The target is an ABM domain-containing protein from Pseudomonadota, and the sequence shown may be a single domain of it. Its binding site lies where helices meet strands, with a hydrophobic pocket bordered by arginines and other polar residues.

Target sequence: MIIRSAVLEGEVPEADRAHFDRQMRETVLPAIRRYPGIRDVKLRWAAEQEAGAPPVYVVFDLHFDSLEAMHQALASEIRQEVRQQLGTIMPLFQGRVYHLVMSQDA

The starting design is a helical minibinder of 72 residues: MIEVYRRLMYQIAKRKSEELAEKALRVMDELERRYGDADLTYDEFYELSYPYVKEQGLDEILETAYWFLNLA

All structures and binding outcomes here are computational predictions, and none has been measured. Each mutant is made from and compared with the baseline, the best design up to that point.

## Mutant 1: L71Q

L71Q sends computed binding sharply down. Leu71, in the binder's terminal loop, nestles among target Ala6, Leu8, Phe60, Leu86 and Met90, while its backbone hydrogen-bonds to His99. With glutamine, no reliable binding arrangement is predicted, probably because a polar amide is costly to bury among hydrophobic side chains.

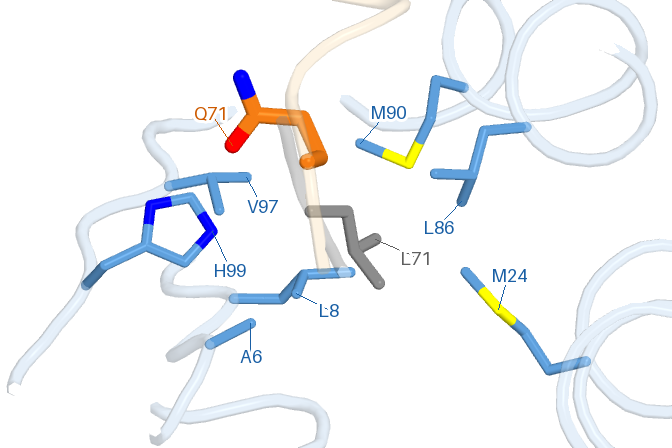
L71Q is shown with the old side chain gray, the new one orange, and target residues including Ala6, Leu8, Leu86 and Met90 blue. Each close-up shows one of several predicted models, with close polar atoms joined by dashes; the text counts only contacts that most of the models share.

## Mutant 2: Y66E and L69E

With Y66E and L69E, the modelled interaction gets weaker. On the binder's fourth helix, Tyr66 only grazes target Arg83, whereas Leu69 rests against it and adds a backbone hydrogen bond. Glutamates might seem natural partners for an arginine, but the mutant cannot be placed with confidence, and neither mutation can be blamed individually.

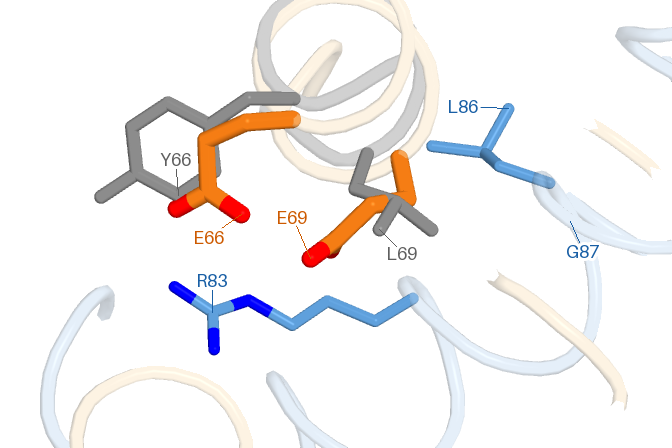
Y66E and L69E appear near target Arg83, Leu86 and Gly87.

## Mutant 3: F68L

Computed binding goes down with F68L. Phe68, on the binder's fourth helix, lies across target Met90, Phe93, Gly95 and Val97, and without it the binder's placement becomes uncertain. Since leucine is also hydrophobic, the ring's size and flat shape probably matter.

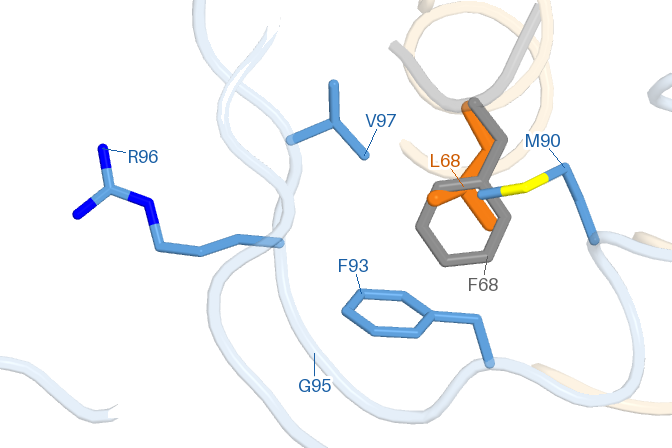
F68L is shown beside target Met90, Phe93 and Val97.

## Mutant 4: V4H and R7E

V4H and R7E make the modelled interaction stronger, and both enter the baseline. On the binder's first helix, Val4 hardly reaches target Gln84 and Gly87, but His4 settles against both. Glu7 touches target Pro91, as Arg7 does before it. Elsewhere, binder Asn70 gains a hydrogen bond to target Arg79 and Leu71 reaches target Val97, while binder Gln11 and Leu69 lose contacts. A closer fit or a charge better suited to this arginine-rich site could be responsible.

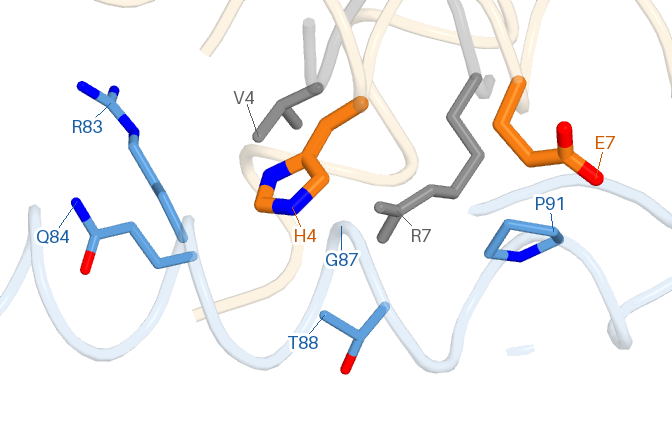
V4H and R7E appear with target Gln84, Gly87 and Pro91.

## Mutant 5: F68V

F68V leaves the modelled interaction much weaker. The baseline's Phe68 covers target Met90, Phe93, Gly95, Arg96 and Val97, whereas the valine mutant yields no dependable complex. A short, branched side chain probably cannot span this patch, and valine is also less comfortable in a helix.

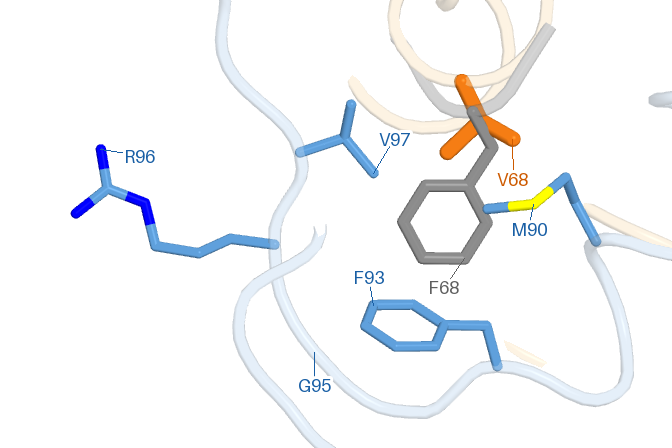
F68V is drawn against target Met90, Phe93 and Val97.

## Mutant 6: E7F and L71V

Together, E7F and L71V lower computed binding. Binder Phe7 keeps the glutamate's contact with target Pro91 but lacks its charge. Binder Val71 retains most of the leucine's pocket contacts and adds a backbone hydrogen bond to target Arg4, yet no longer reaches Ala6. Either the lost charge or a less completely filled pocket could explain the drop.

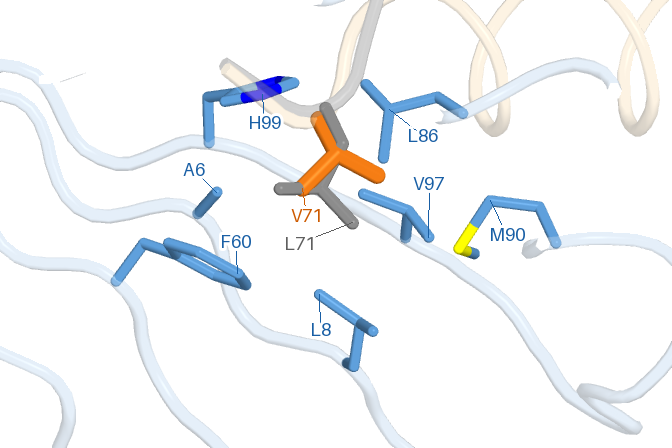
L71V sits among target Ala6, Leu8, Phe60 and Leu86.

## Mutant 7: L8D and W67K

Computed binding falls steeply with L8D and W67K. On the binder's first helix, Leu8 touches target Met90 and Pro91. Asp8 keeps only Pro91, and binder Leu71 also loses Met90. On the fourth helix, Lys67 meets target Val97 in place of the tryptophan's contact with His99. Putting aspartate against a hydrophobic surface is a plausible cost, though the lysine may contribute.

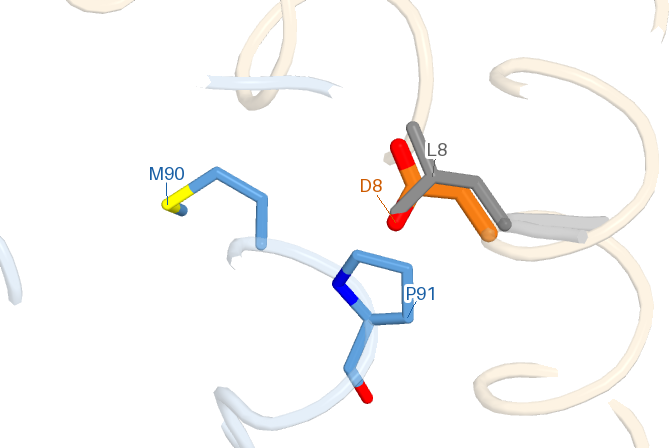
L8D is shown next to target Met90 and Pro91.

## Mutant 8: F68L and A72S

The pair F68L and A72S greatly weakens the modelled interaction. Binder Leu68 keeps only target Met90 from the ring's broad footprint. At the binder's tip, Ala72 touches target Ile32 and hydrogen-bonds through its backbone to Tyr35 and Arg79. Ser72 keeps Ile32 and bonds to target Tyr35 and Arg4. F68L alone is unfavorable on the earlier baseline, so serine may add to that cost, but its effect is not isolated.

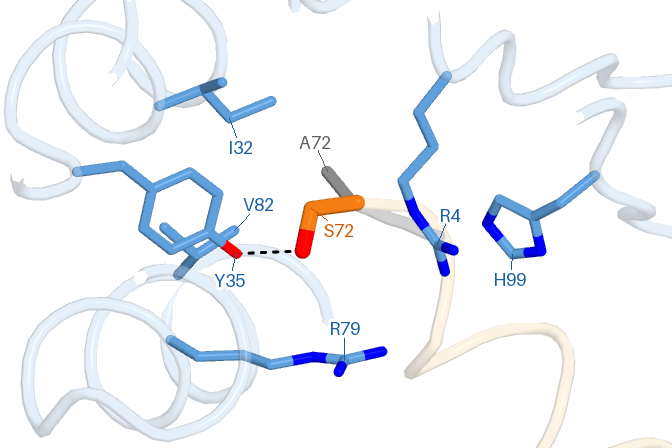
A72S appears with target Arg4, Ile32, Tyr35 and Arg79.

## Mutant 9: L8W and A72V

With L8W and A72V, computed binding goes far down. In the baseline, binder Leu8 lies against target Met90 and Pro91, and binder Ala72 against target Ile32. The mutant has no trustworthy predicted placement. The bulky tryptophan may crowd the interface, but there are no new contacts from which to judge either mutation.

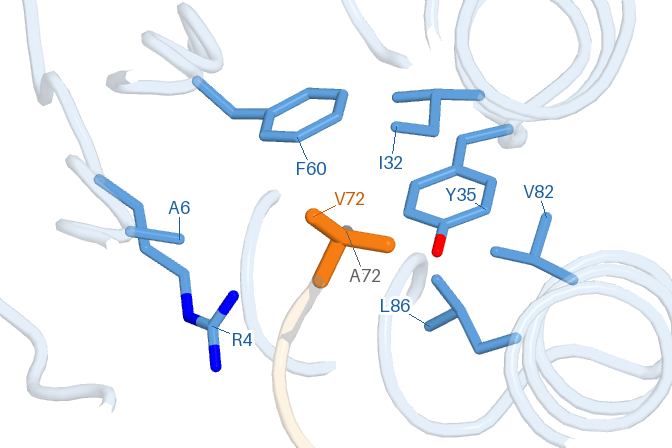
A72V is drawn near target Ile32, Tyr35 and Phe60.

## Mutant 10: F68H

The modelled interaction gets weaker with F68H. Binder His68 still touches target Met90, Phe93 and Val97, but loses Gly95 and Arg96. A ring alone is apparently insufficient: histidine is smaller and more polar than phenylalanine, and likely a poorer match for this mostly hydrophobic patch.

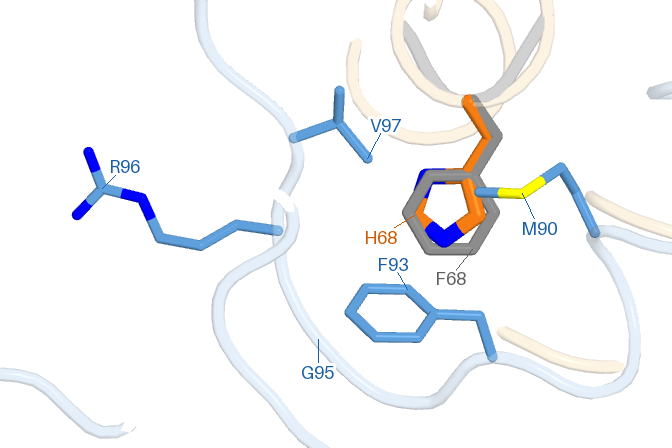
F68H is shown with target Met90, Phe93, Gly95, Arg96 and Val97.

## Mutant 11: W67D

W67D raises computed binding and is carried forward. Binder Trp67 leans on target His99, whereas Asp67 merely brushes target Val97, so direct contacts do not explain the gain. Added negative charge near an arginine-rich site is one possible reason.

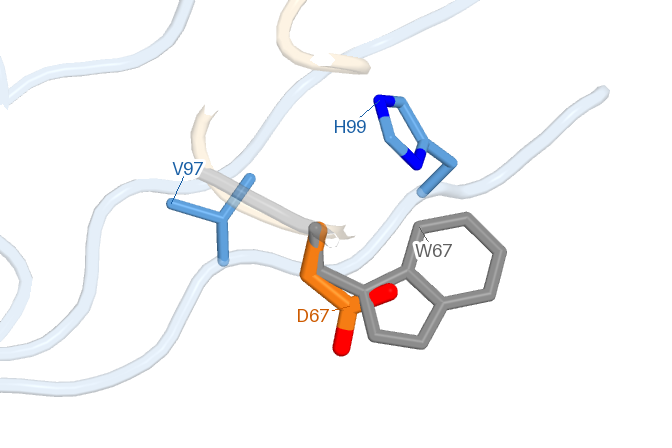
W67D appears beside target Val97 and His99.

## Mutant 12: Y42F and F68L

Y42F with F68L weakens the modelled interaction. On the binder's third helix, Tyr42 rests on target Arg83. Phe42 keeps that contact, adds target Gln84 and makes a backbone hydrogen bond to Gln80. Binder Leu68 again holds only target Met90. That smaller footprint could account for the decline, leaving the effect of Y42F unknown.

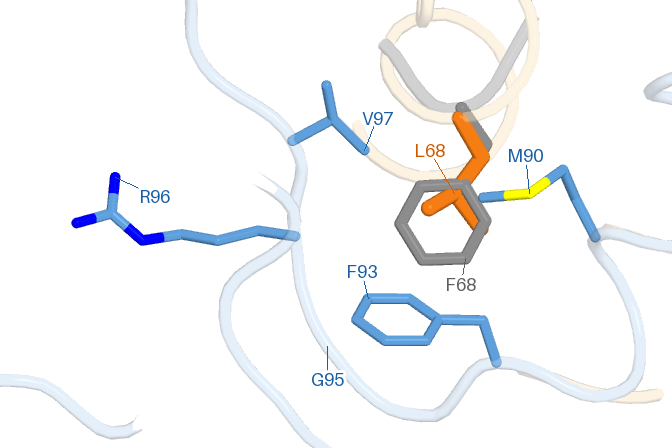
F68L is drawn with target Met90, Phe93 and Val97.

## Mutant 13: Y42I and D67N

Computed binding drops when Y42I and D67N are combined. Binder Ile42 preserves the tyrosine's contact with target Arg83, and Asn67 sits more closely against target Val97 than aspartate does. The contacts offer no clear cause, though losing either an aromatic face against arginine or a negative charge could matter.

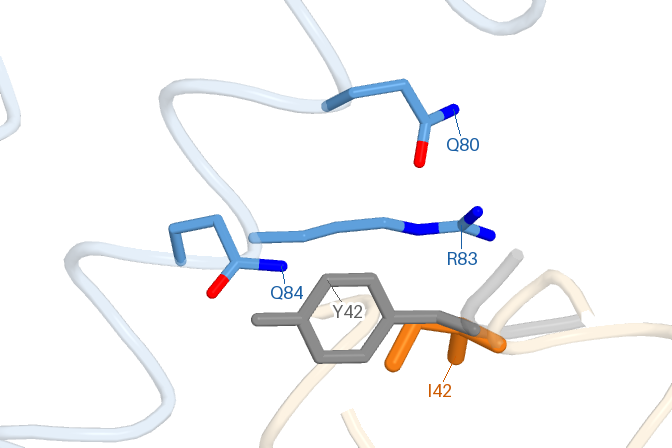
Y42I is shown near target Gln80, Arg83 and Gln84.

## Mutant 14: E7Q and L69A

E7Q and L69A bring computed binding down. Binder Gln7 loses steady contact with target Pro91, while Ala69 keeps the leucine's backbone hydrogen bond to target Arg83. The binder's tail gains backbone bonds, but its Leu8 parts from target Met90 and its Asp43 loses a salt bridge to target Arg83. This suggests a wider shift that either mutation could cause.

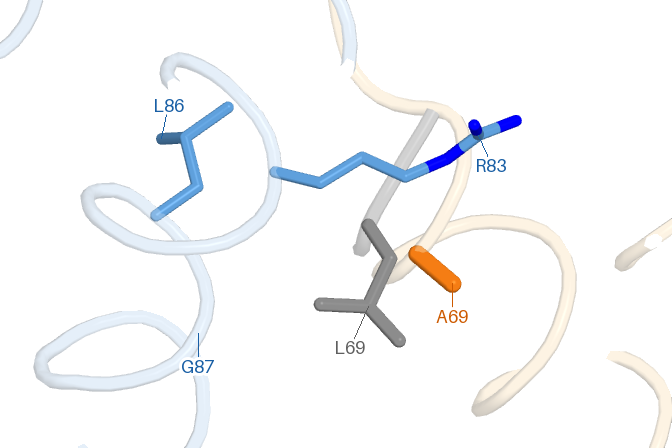
L69A appears alongside target Arg83, Leu86 and Gly87.

## Mutant 15: H4L

H4L makes the modelled interaction weaker. Binder Leu4 touches target Gln84 and Gly87 just as histidine does, and binder Tyr42 even gains a hydrogen bond to Gln84. The contacts leave the loss unexplained, although histidine may better suit this polar edge of the site.

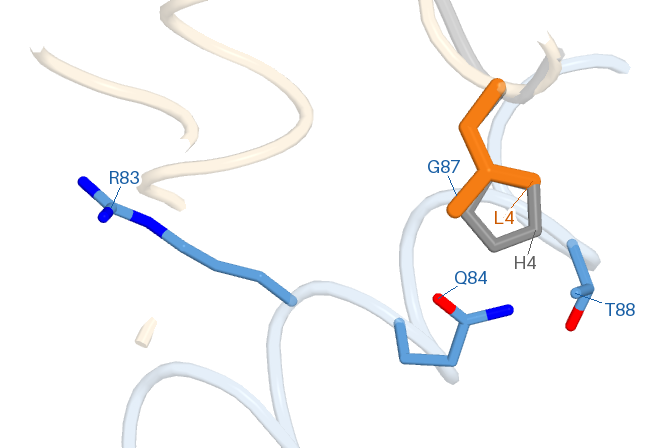
H4L is drawn beside target Gln84, Gly87 and Thr88.

## Mutant 16: A72L

With A72L, computed binding goes up, and the mutation joins the baseline. Binder Leu72 keeps the alanine's contact with target Ile32 and its backbone hydrogen bond to Tyr35, and now also reaches target Phe60 and Leu86. Filling more of the hydrophobic pocket appears to outweigh the hydrogen bonds lost by binder Asn70.

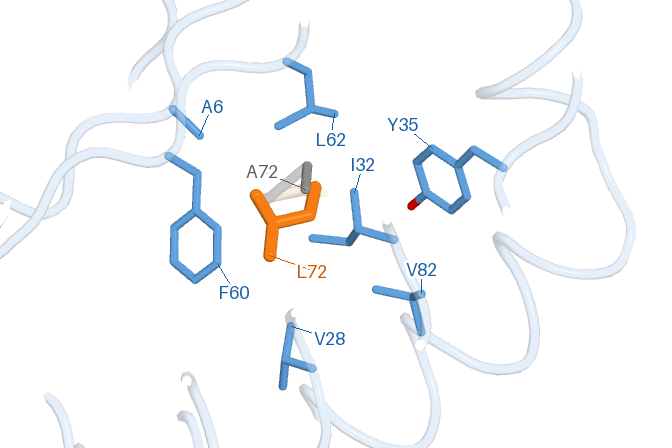
A72L sits among target Ile32, Tyr35 and Phe60.

## Mutant 17: Q11I

The modelled interaction weakens with Q11I. Glutamine and isoleucine both touch target Pro91 from the binder's first helix, so the contacts reveal no cause. A flexible, polar side chain may be easier to accommodate here than a branched, hydrophobic one.

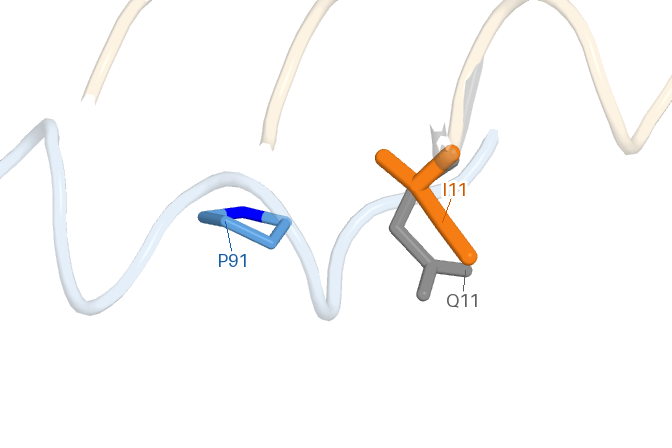
Q11I is shown against target Pro91.

## Mutant 18: N70L

N70L lowers computed binding. At the end of the binder's fourth helix, Asn70 hydrogen-bonds to target Arg83 and, through its backbone, to Arg79. Leucine keeps only the backbone bond. Losing the polar side chain probably costs more than new contacts from binder Leu69 and Leu72 return.

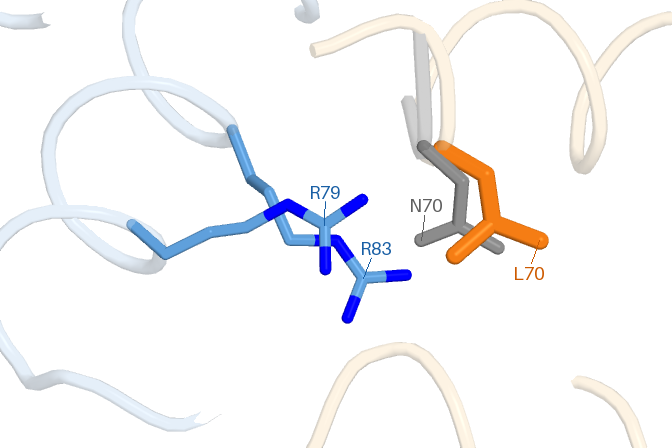
N70L appears with target Arg79 and Arg83.

## The design and its interface

The best design overall carries V4H, R7E, W67D and A72L. Its computed binding is far stronger than that of the starting design, and its interface is predicted with confidence.

Final sequence: MIEHYRELMYQIAKRKSEELAEKALRVMDELERRYGDADLTYDEFYELSYPYVKEQGLDEILETAYDFLNLL

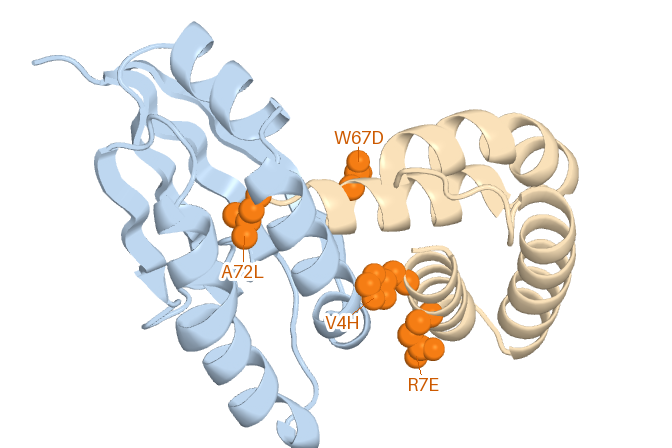
The whole complex shows the target in pale blue and the binder in pale orange, with the V4H, R7E, W67D and A72L side chains as orange spheres.

The predictions favor a binder whose C-terminal end fills the target's hydrophobic pocket, with leucines at positions 71 and 72 and a phenylalanine at 68 spread over target Met90, Phe93 and Val97. On the binder's first helix, Leu8 covers target Met90 and Pro91, and Arg15, which is never varied, hydrogen-bonds to the target's backbone.

Around that core, the predictions favor polar binder residues: histidine at 4, glutamine at 11, aspartate at 67 and asparagine at 70, which joins binder Tyr42 and Asp43 in engaging target Arg83. Glutamate at 7 also appears suitable, though its support, like that for binder Leu8 and Tyr42, comes only from paired mutations. The changes to avoid, by these predictions, are a smaller or more polar residue at binder position 68, a polar one at 71, and aliphatic replacements for the polar side chains at 4, 11 and 70.